# An antibody Fv against a ribonuclease P protein

Our starting design was an antibody Fv, modelled against a largely helical face of the ribonuclease P protein component from Limnobacter.

The target: MAKTDRLMLHALFQDTPPQFGILIPKRLAKRAVDRNALKRLIRNACHDTLGNYQGKFLVRLSKPVKAVGHSDRAAWWTELQQLFSDLARRAPSQR

The starting design: VH: QVQLKESGPGLVQPSQTLSLTCTVSGFSLTRDNVNWVRQATGRGLEWMGGVWNLGNTLYNSALKSRLTITRDTSKSQVFLKMHSLQSEDTATYYCAREYVSLSNPRLALDAWGQGTTVTVSS VL: DIQMTQSPASLSASLGETVTIECRASEDAYFTVAWYQQKPGKSPQLLIYNAATLHTGVPSRFSGSGSGTQYSLKINSLQSEDVASYFCQHRRRGVYTFGGGTKLELK

Here is the predicted structure of the unmutated complex.
Amino acid sequence: MAKTDRLMLHALFQDTPPQFGILIPKRLAKRAVDRNALKRLIRNACHDTLGNYQGKFLVRLSKPVKAVGHSDRAAWWTELQQLFSDLARRAPSQR
Amino acid sequence: QVQLKESGPGLVQPSQTLSLTCTVSGFSLTRDNVNWVRQATGRGLEWMGGVWNLGNTLYNSALKSRLTITRDTSKSQVFLKMHSLQSEDTATYYCAREYVSLSNPRLALDAWGQGTTVTVSS
Amino acid sequence: DIQMTQSPASLSASLGETVTIECRASEDAYFTVAWYQQKPGKSPQLLIYNAATLHTGVPSRFSGSGSGTQYSLKINSLQSEDVASYFCQHRRRGVYTFGGGTKLELK
Repeated sequence: MAKTDRLMLHALFQDTPPQFGILIPKRLAKRAVDRNALKRLIRNACHDTLGNYQGKFLVRLSKPVKAVGHSDRAAWWTELQQLFSDLARRAPSQR
Repeated sequence: QVQLKESGPGLVQPSQTLSLTCTVSGFSLTRDNVNWVRQATGRGLEWMGGVWNLGNTLYNSALKSRLTITRDTSKSQVFLKMHSLQSEDTATYYCAREYVSLSNPRLALDAWGQGTTVTVSS
Repeated sequence: DIQMTQSPASLSASLGETVTIECRASEDAYFTVAWYQQKPGKSPQLLIYNAATLHTGVPSRFSGSGSGTQYSLKINSLQSEDVASYFCQHRRRGVYTFGGGTKLELK
């Protein structure tokens, strides 16, 4: 399991096409617009990076989020790259 | 040292099928992605399609109906086959690698072949 | 697909000048923008990926910046070997989209 300040990534590397799940609990992101913005950003990042790896992957929000506006998206994208880097350390057979 | 080299016929006639080979060294086709990009003289770059490290393929929608990309991982070769050539298919054809990384994804073509020029004329 | 609109189409500058090339994405590119240099008669070469990360061996006079839909390539202290065409690129879900290119010439 990989983690950053606000995200967790559960990975099962296995001989299946990549499958991505996203869990954003309503109690951590109250507004639907923010949940949807974060889901889209996570899905794009997963497809672009994890799409080269076989297995099942679940990204989960682990801390409260007040808003996900246009100005916040750069920071979220960076945090997702940090999350994937942490996964790489925990899965040494991957690069 | 990462290298890619395109090979194939330089001159083909309209309606014929183009067959190109990309021979790679310094990386494995099962670890990294390979893409085909073409460039007509004095024109921009057009992505044609690619084969990913897992063997799946993806194509430019404008070319998909006549384009097939395959590979032979044991020979370190990627193949491009495009049917029904016309004069507008005259271009330099490149194969290029995307380094696959979980920790530092490039999302870019970080190594290119020298290109092979294909002229479609009667 | 995301469209990449590159400007200017051509540019003339003197040695030692700083030049900037712009690339606009039709939607948010999330820093997933690369820049390529293509010298006359040669294949393209990667300069910058992830908007601002210099590829190995690229001189530090090249820099990239931007966010959202607006991205830039900057060349400080122009050298004669920088005469080339420059292309921006975005990649989403395995699909590559290139800008139309900028031809850089010396005055």

Every structure and binding effect here was computed rather than observed. Residues are numbered sequentially along each chain, not by an antibody scheme.

How did the Fv sit? Heavy CDR-H3 laid L102 against target Y53, F84, L87 and A88. Heavy N33, W52 and N53 gathered around target N52, while heavy D32 and Y99 met the target's terminal R95. Light Y30 and F31 leaned on target W77, and light R91 formed a salt bridge with target D48. Each variant was built from, and compared with, the best design so far, which we'll call the parent sequence.

## 1. Heavy L102E

With heavy L102E in place, predicted engagement of the target was far worse than for the parent sequence. The variant could not be placed reliably, so we had no new contacts to read. The leucine had occupied a hydrophobic patch, where burying a carboxylate would probably be costly.

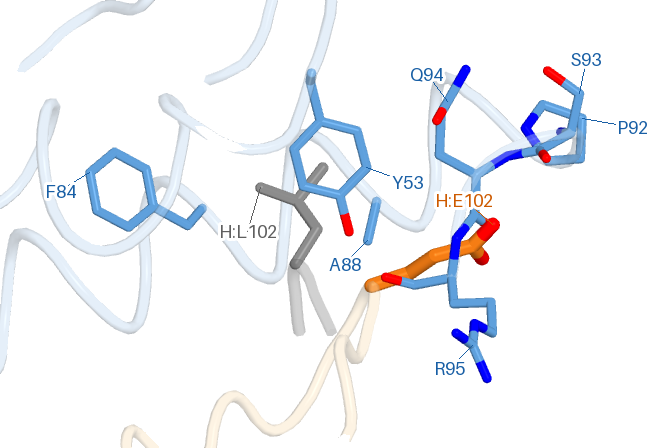
Heavy L102E laid onto the parent pose near target Y53, F84, A88 and R95, with the old side chain gray, the new orange and target residues blue. These views use one predicted model apiece and draw its polar contacts as dashes; the discussion ignores those that don't recur across predictions.

## 2. Heavy Y99W

Heavy Y99W brought a predicted gain in complex formation. Both rings rested against target R95, but the broader indole may have offered the arginine a better stacking surface. Elsewhere, light R93 came near the like-charged target R43. The substitution was carried forward.

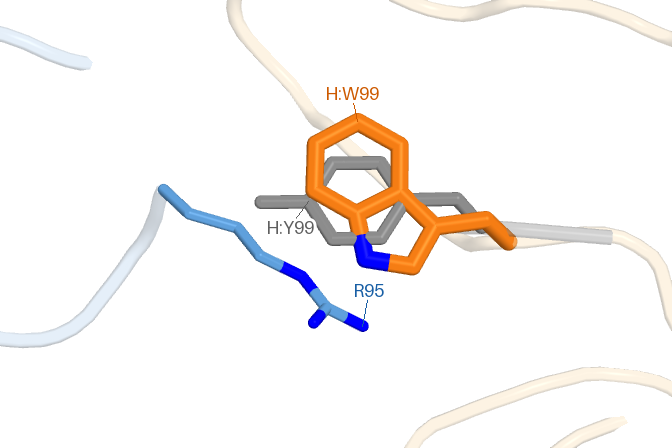
Heavy Y99W beside target R95.

## 3. Light Y30W/R91I

Predicted binding deteriorated sharply after light Y30W/R91I. Light Y30 had touched target L41, R73 and W77, and light R91 had paired with target D48. No dependable pose emerged afterwards, so the bulkier ring, the lost charge or both could have been responsible.

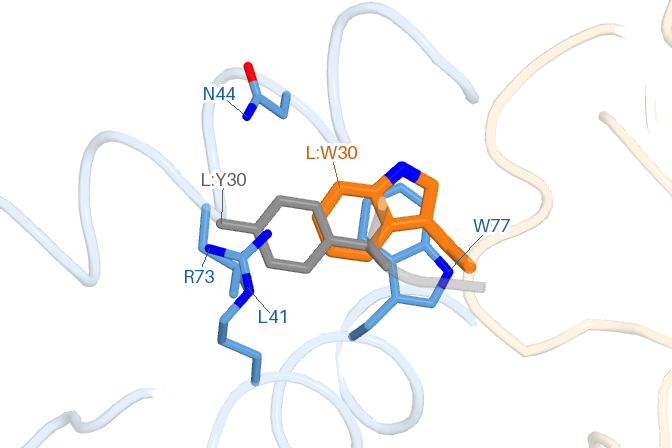
Light Y30W with target L41, N44, R73 and W77.

## 4. Light G94V

The calculations placed light G94V below the parent sequence. The glycine had only grazed target D48, and the valine found no lasting contact. Contacts told us little here; perhaps the loop needed glycine's backbone freedom.

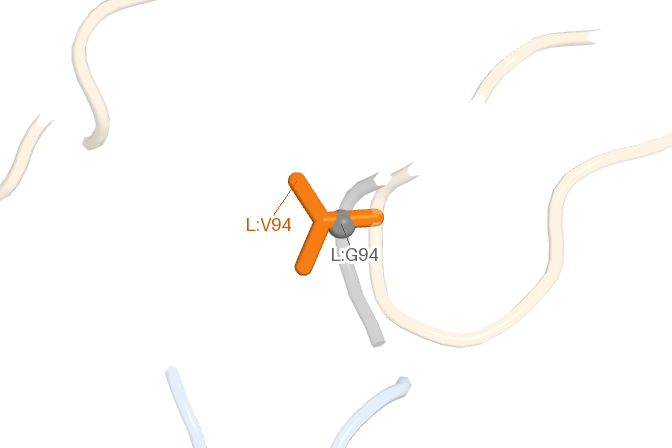
Light G94V, with no target residue close enough to draw.

## 5. Heavy S101Q/light R93H

With heavy S101Q/light R93H, the Fv was predicted to engage the target less well. Heavy 101 remained marginal to the interface. Light H93 kept contact with target H47 and D48 but lacked the arginine's hydrogen bond to target N44. Although light CDR-L1 gained contacts, heavy D32 and W99 both let go of target R95, a plausible cost we could not assign to either substitution.

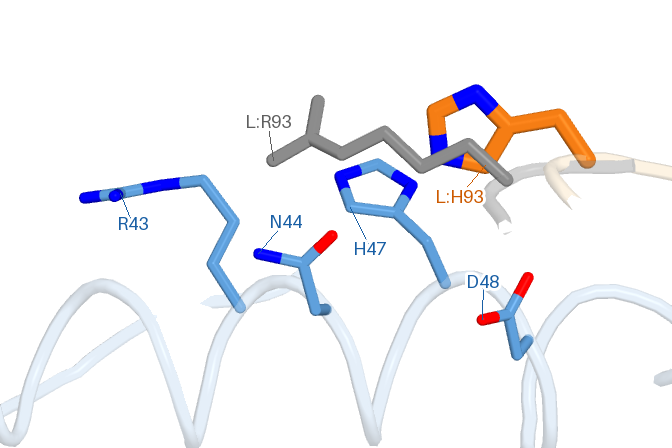
Light R93H with target R43, N44, H47 and D48.

## 6. Heavy V100L/P105E

For heavy V100L/P105E, the computed consequence was a large loss in complex formation. The leucine retained the valine's contacts with target N52 and R95 but lost target Y53. The glutamate settled against target T49, which the proline had only brushed. Poorer packing, a looser loop or an acid near target D48 might each have contributed.

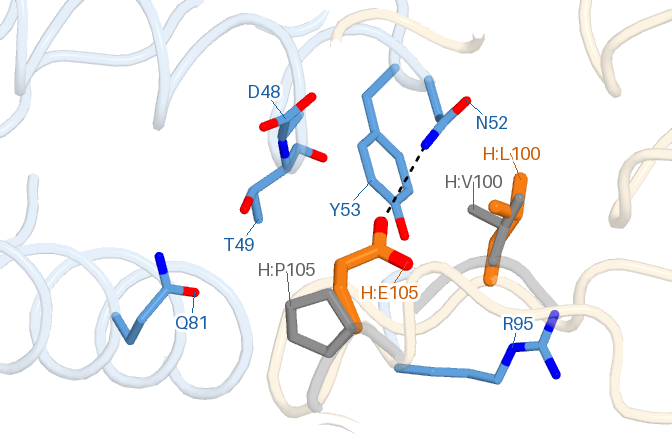
Heavy V100L/P105E with target D48, T49, N52, Y53 and R95.

## 7. Heavy V100Q

Modelled binding deteriorated after heavy V100Q. The glutamine added a hydrogen bond to target N52 but gave up target Y53, and heavy L102 slipped off target F84. Apparently, a new polar bond did not repay the loss of valine's compact, nonpolar fit.

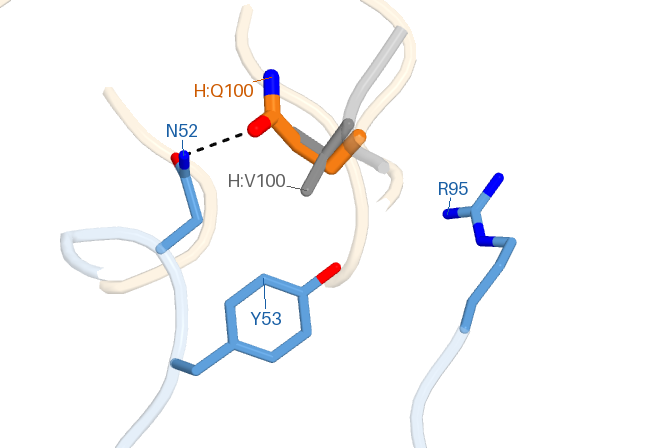
Heavy V100Q with target N52, Y53 and R95.

## 8. Heavy W52R

The prediction put heavy W52R above the parent sequence. Where the tryptophan had lain against target G51 and N52, the arginine hydrogen-bonded to that asparagine, suggesting that this polar spot suited a flexible donor. The light chain adjusted too: its Y30 traded packing against target W77 for target N44, and its F31 reached target R73. The substitution was kept.

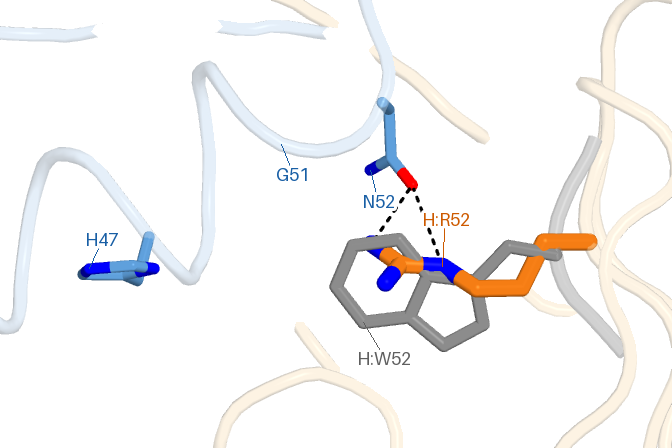
Heavy W52R with target H47, G51 and N52.

## 9. Heavy D32E/light F31W

With heavy D32E/light F31W in place, predicted engagement about matched that of the parent sequence. The longer acid still paired with target R95, and the larger ring still covered target R73, A74 and W77. Similar chemistry seemed to do similar work, and the parent sequence stayed.

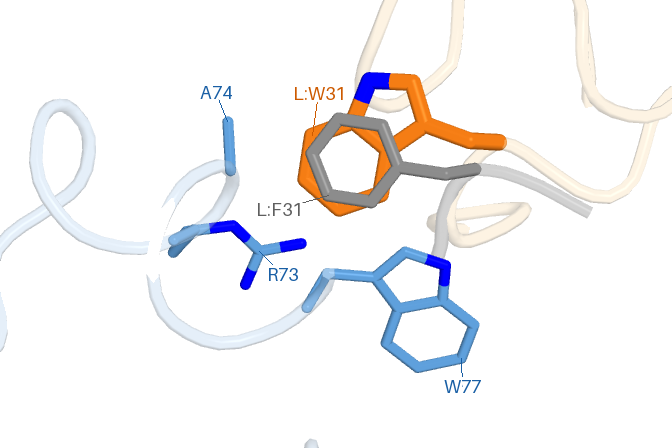
Light F31W with target R73, A74 and W77.

## 10. Heavy L102T/light D28N

Heavy L102T/light D28N produced a large predicted loss in complex formation, with no trustworthy pose. Threonine offered less nonpolar surface for target Y53, L87 and A88, while asparagine removed the charge behind light D28's salt bridge to target R73. Either could have mattered.

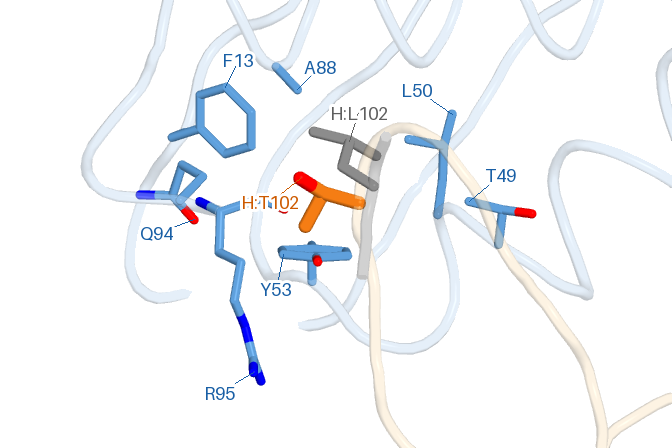
Heavy L102T laid onto the parent pose near target F13, L50, Y53 and A88.

## 11. Light T32E

After light T32E, computed binding weakened. The threonine had scarcely reached target D48; the glutamate pressed against both target D48 and W77. That brought negative charges together, and repulsion probably outweighed the added packing.

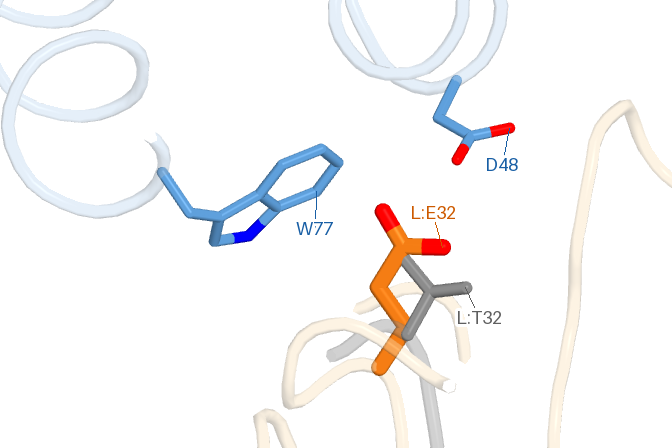
Light T32E with target D48 and W77.

## 12. Heavy D32E

Heavy D32E alone came out roughly level with the parent sequence in the prediction. The salt bridge to target R95 survived, suggesting that either length of acid would serve. The substitution was not kept.

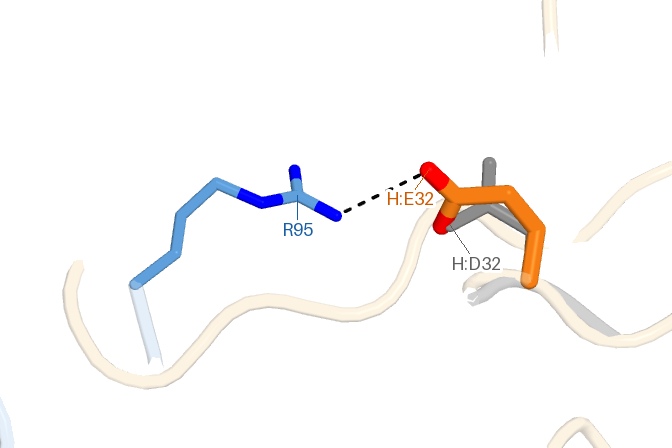
Heavy D32E beside target R95.

## 13. Heavy R31D

With heavy R31D, the target was predicted to be engaged less well. You might have expected otherwise: the arginine had sat near the like-charged target R95, and the aspartate removed that repulsion while making a backbone hydrogen bond to it. The contacts did not explain this result.

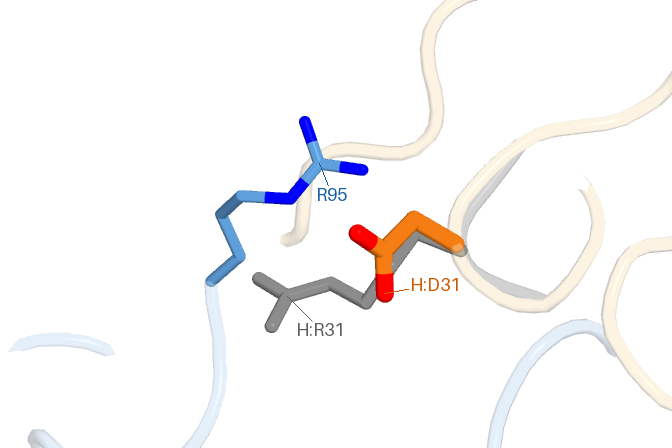
Heavy R31D beside target R95.

## 14. Heavy R31N/V100P

The modelled consequence of heavy R31N/V100P was a large loss in complex formation. The asparagine exchanged a like-charge approach to target R95 for a backbone hydrogen bond. The proline kept target N52 and R95 but, like leucine and glutamine before it, lost target Y53. That recurrence was suggestive, though we could not separate these substitutions.

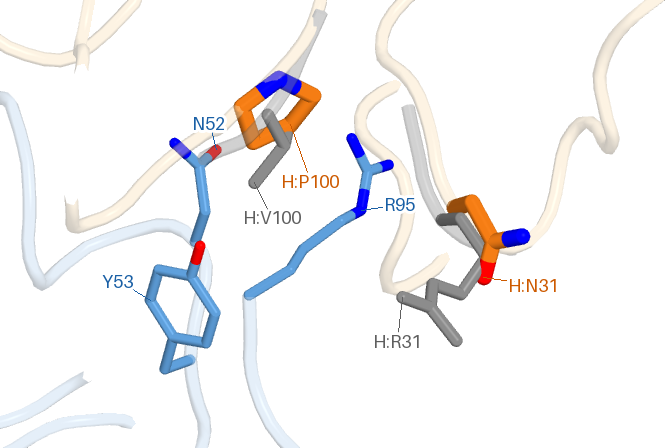
Heavy R31N/V100P with target N52, Y53 and R95.

## 15. Heavy D32Y/light F31Y

Predicted binding fell steeply after heavy D32Y/light F31Y. Target R95 lost its salt bridge to heavy 32, along with its contacts to heavy W99 and V100. Light Y31 kept target A74 but left target R73 and W77, and light D28's salt bridge broke as well. Both ends of the interface appeared to loosen.

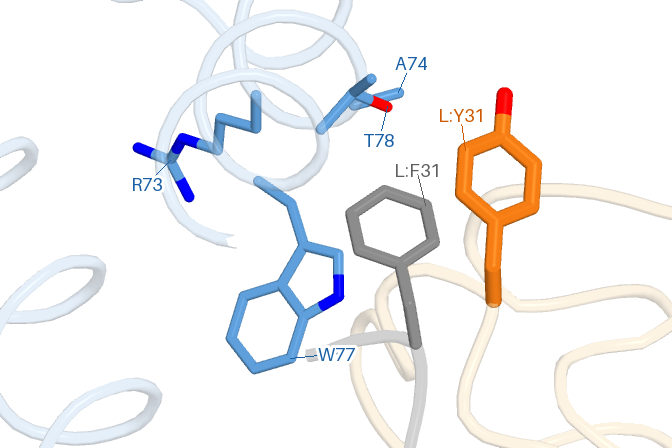
Light F31Y with target R73, A74, W77 and T78.

## 16. Heavy L54S/light F31W

The calculations placed heavy L54S/light F31W above the parent sequence. The leucine had spanned target N52, Y53 and Q54; the serine touched only the last. Nearby, heavy R52 moved its hydrogen bond to the backbone of target G51, and heavy E98 took up target N52. Light W31 kept the phenylalanine's partners. The smaller serine may have let the polar network rearrange, but neither substitution was tested alone. Both were carried forward.

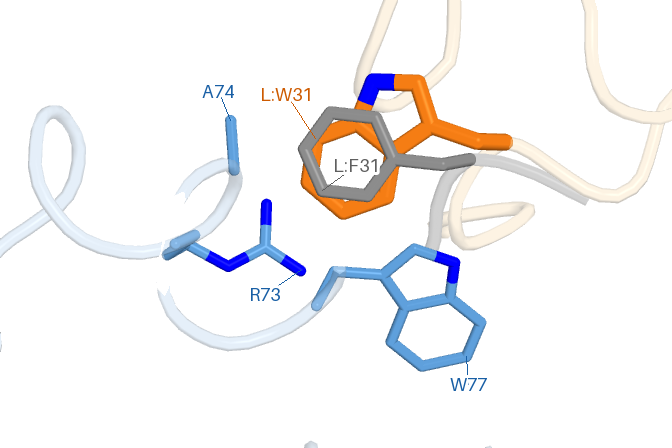
Light F31W with target R73, A74 and W77.

## 17. Heavy L102F/light T32N

With heavy L102F/light T32N in place, predicted engagement was far worse. The phenylalanine reached further, including to target F13 and L50, yet lost the leucine's backbone hydrogen bonds with target Y53 and R95. Light N32 turned a faint contact with target D48 into a hydrogen bond, while light R91 lost its bond to target N52. The ring may have displaced its own backbone, though the light substitution could have shared the blame.

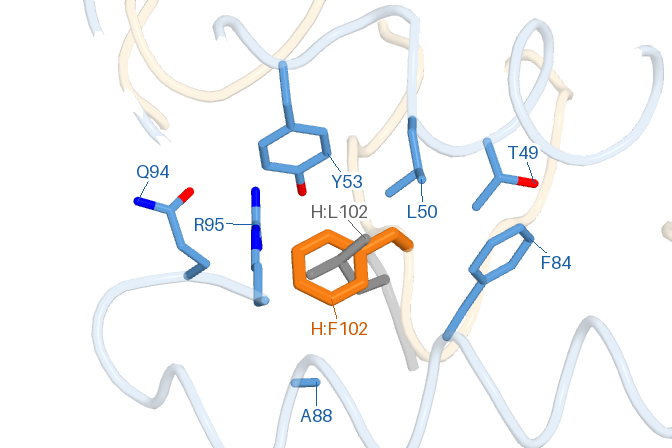
Heavy L102F with target L50, Y53, F84, A88 and R95.

## The final design

The best design was variant 16, carrying heavy W52R/L54S/Y99W and light F31W. It was predicted to bind far better than the start, with a confidently modelled interface.

Its sequence: VH: QVQLKESGPGLVQPSQTLSLTCTVSGFSLTRDNVNWVRQATGRGLEWMGGVRNSGNTLYNSALKSRLTITRDTSKSQVFLKMHSLQSEDTATYYCAREWVSLSNPRLALDAWGQGTTVTVSS VL: DIQMTQSPASLSASLGETVTIECRASEDAYWTVAWYQQKPGKSPQLLIYNAATLHTGVPSRFSGSGSGTQYSLKINSLQSEDVASYFCQHRRRGVYTFGGGTKLELK

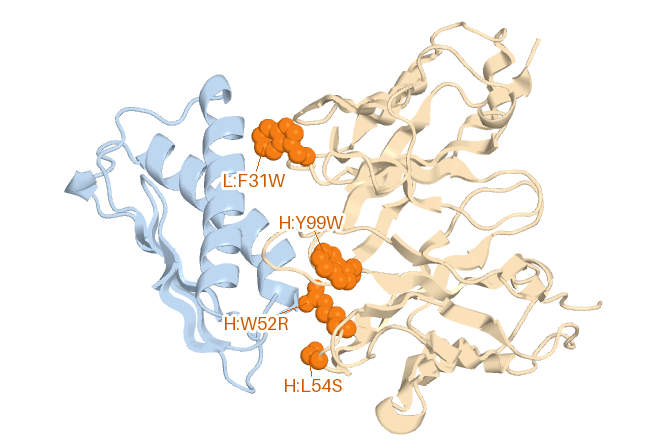
The whole final complex, with the target pale blue, the binder pale orange and the side chains that differ from the start as orange spheres.

So what did this target want? At the centre, the predictions favored aliphatic side chains of just the existing size: heavy L102, lying against target Y53, L87 and A88 with its backbone bonds intact, and heavy V100 against target Y53. Around target R95, they favored tryptophan at heavy 99 and either acid at heavy 32. Along target G51 to Q54, they favored polar partners, namely arginine at heavy 52 and, less certainly, serine at heavy 54.

On the light chain, the favored designs held tyrosine at 30 and phenylalanine or tryptophan at 31 near target W77. They also kept light D28 opposite target R73, and light R91 and R93 by target D48.

The predictions argued against an acid at heavy 102, heavy 31 or light 32, glutamine at heavy 100, and valine in place of light G94. Above all, they cautioned against trading an established fit for extra contacts.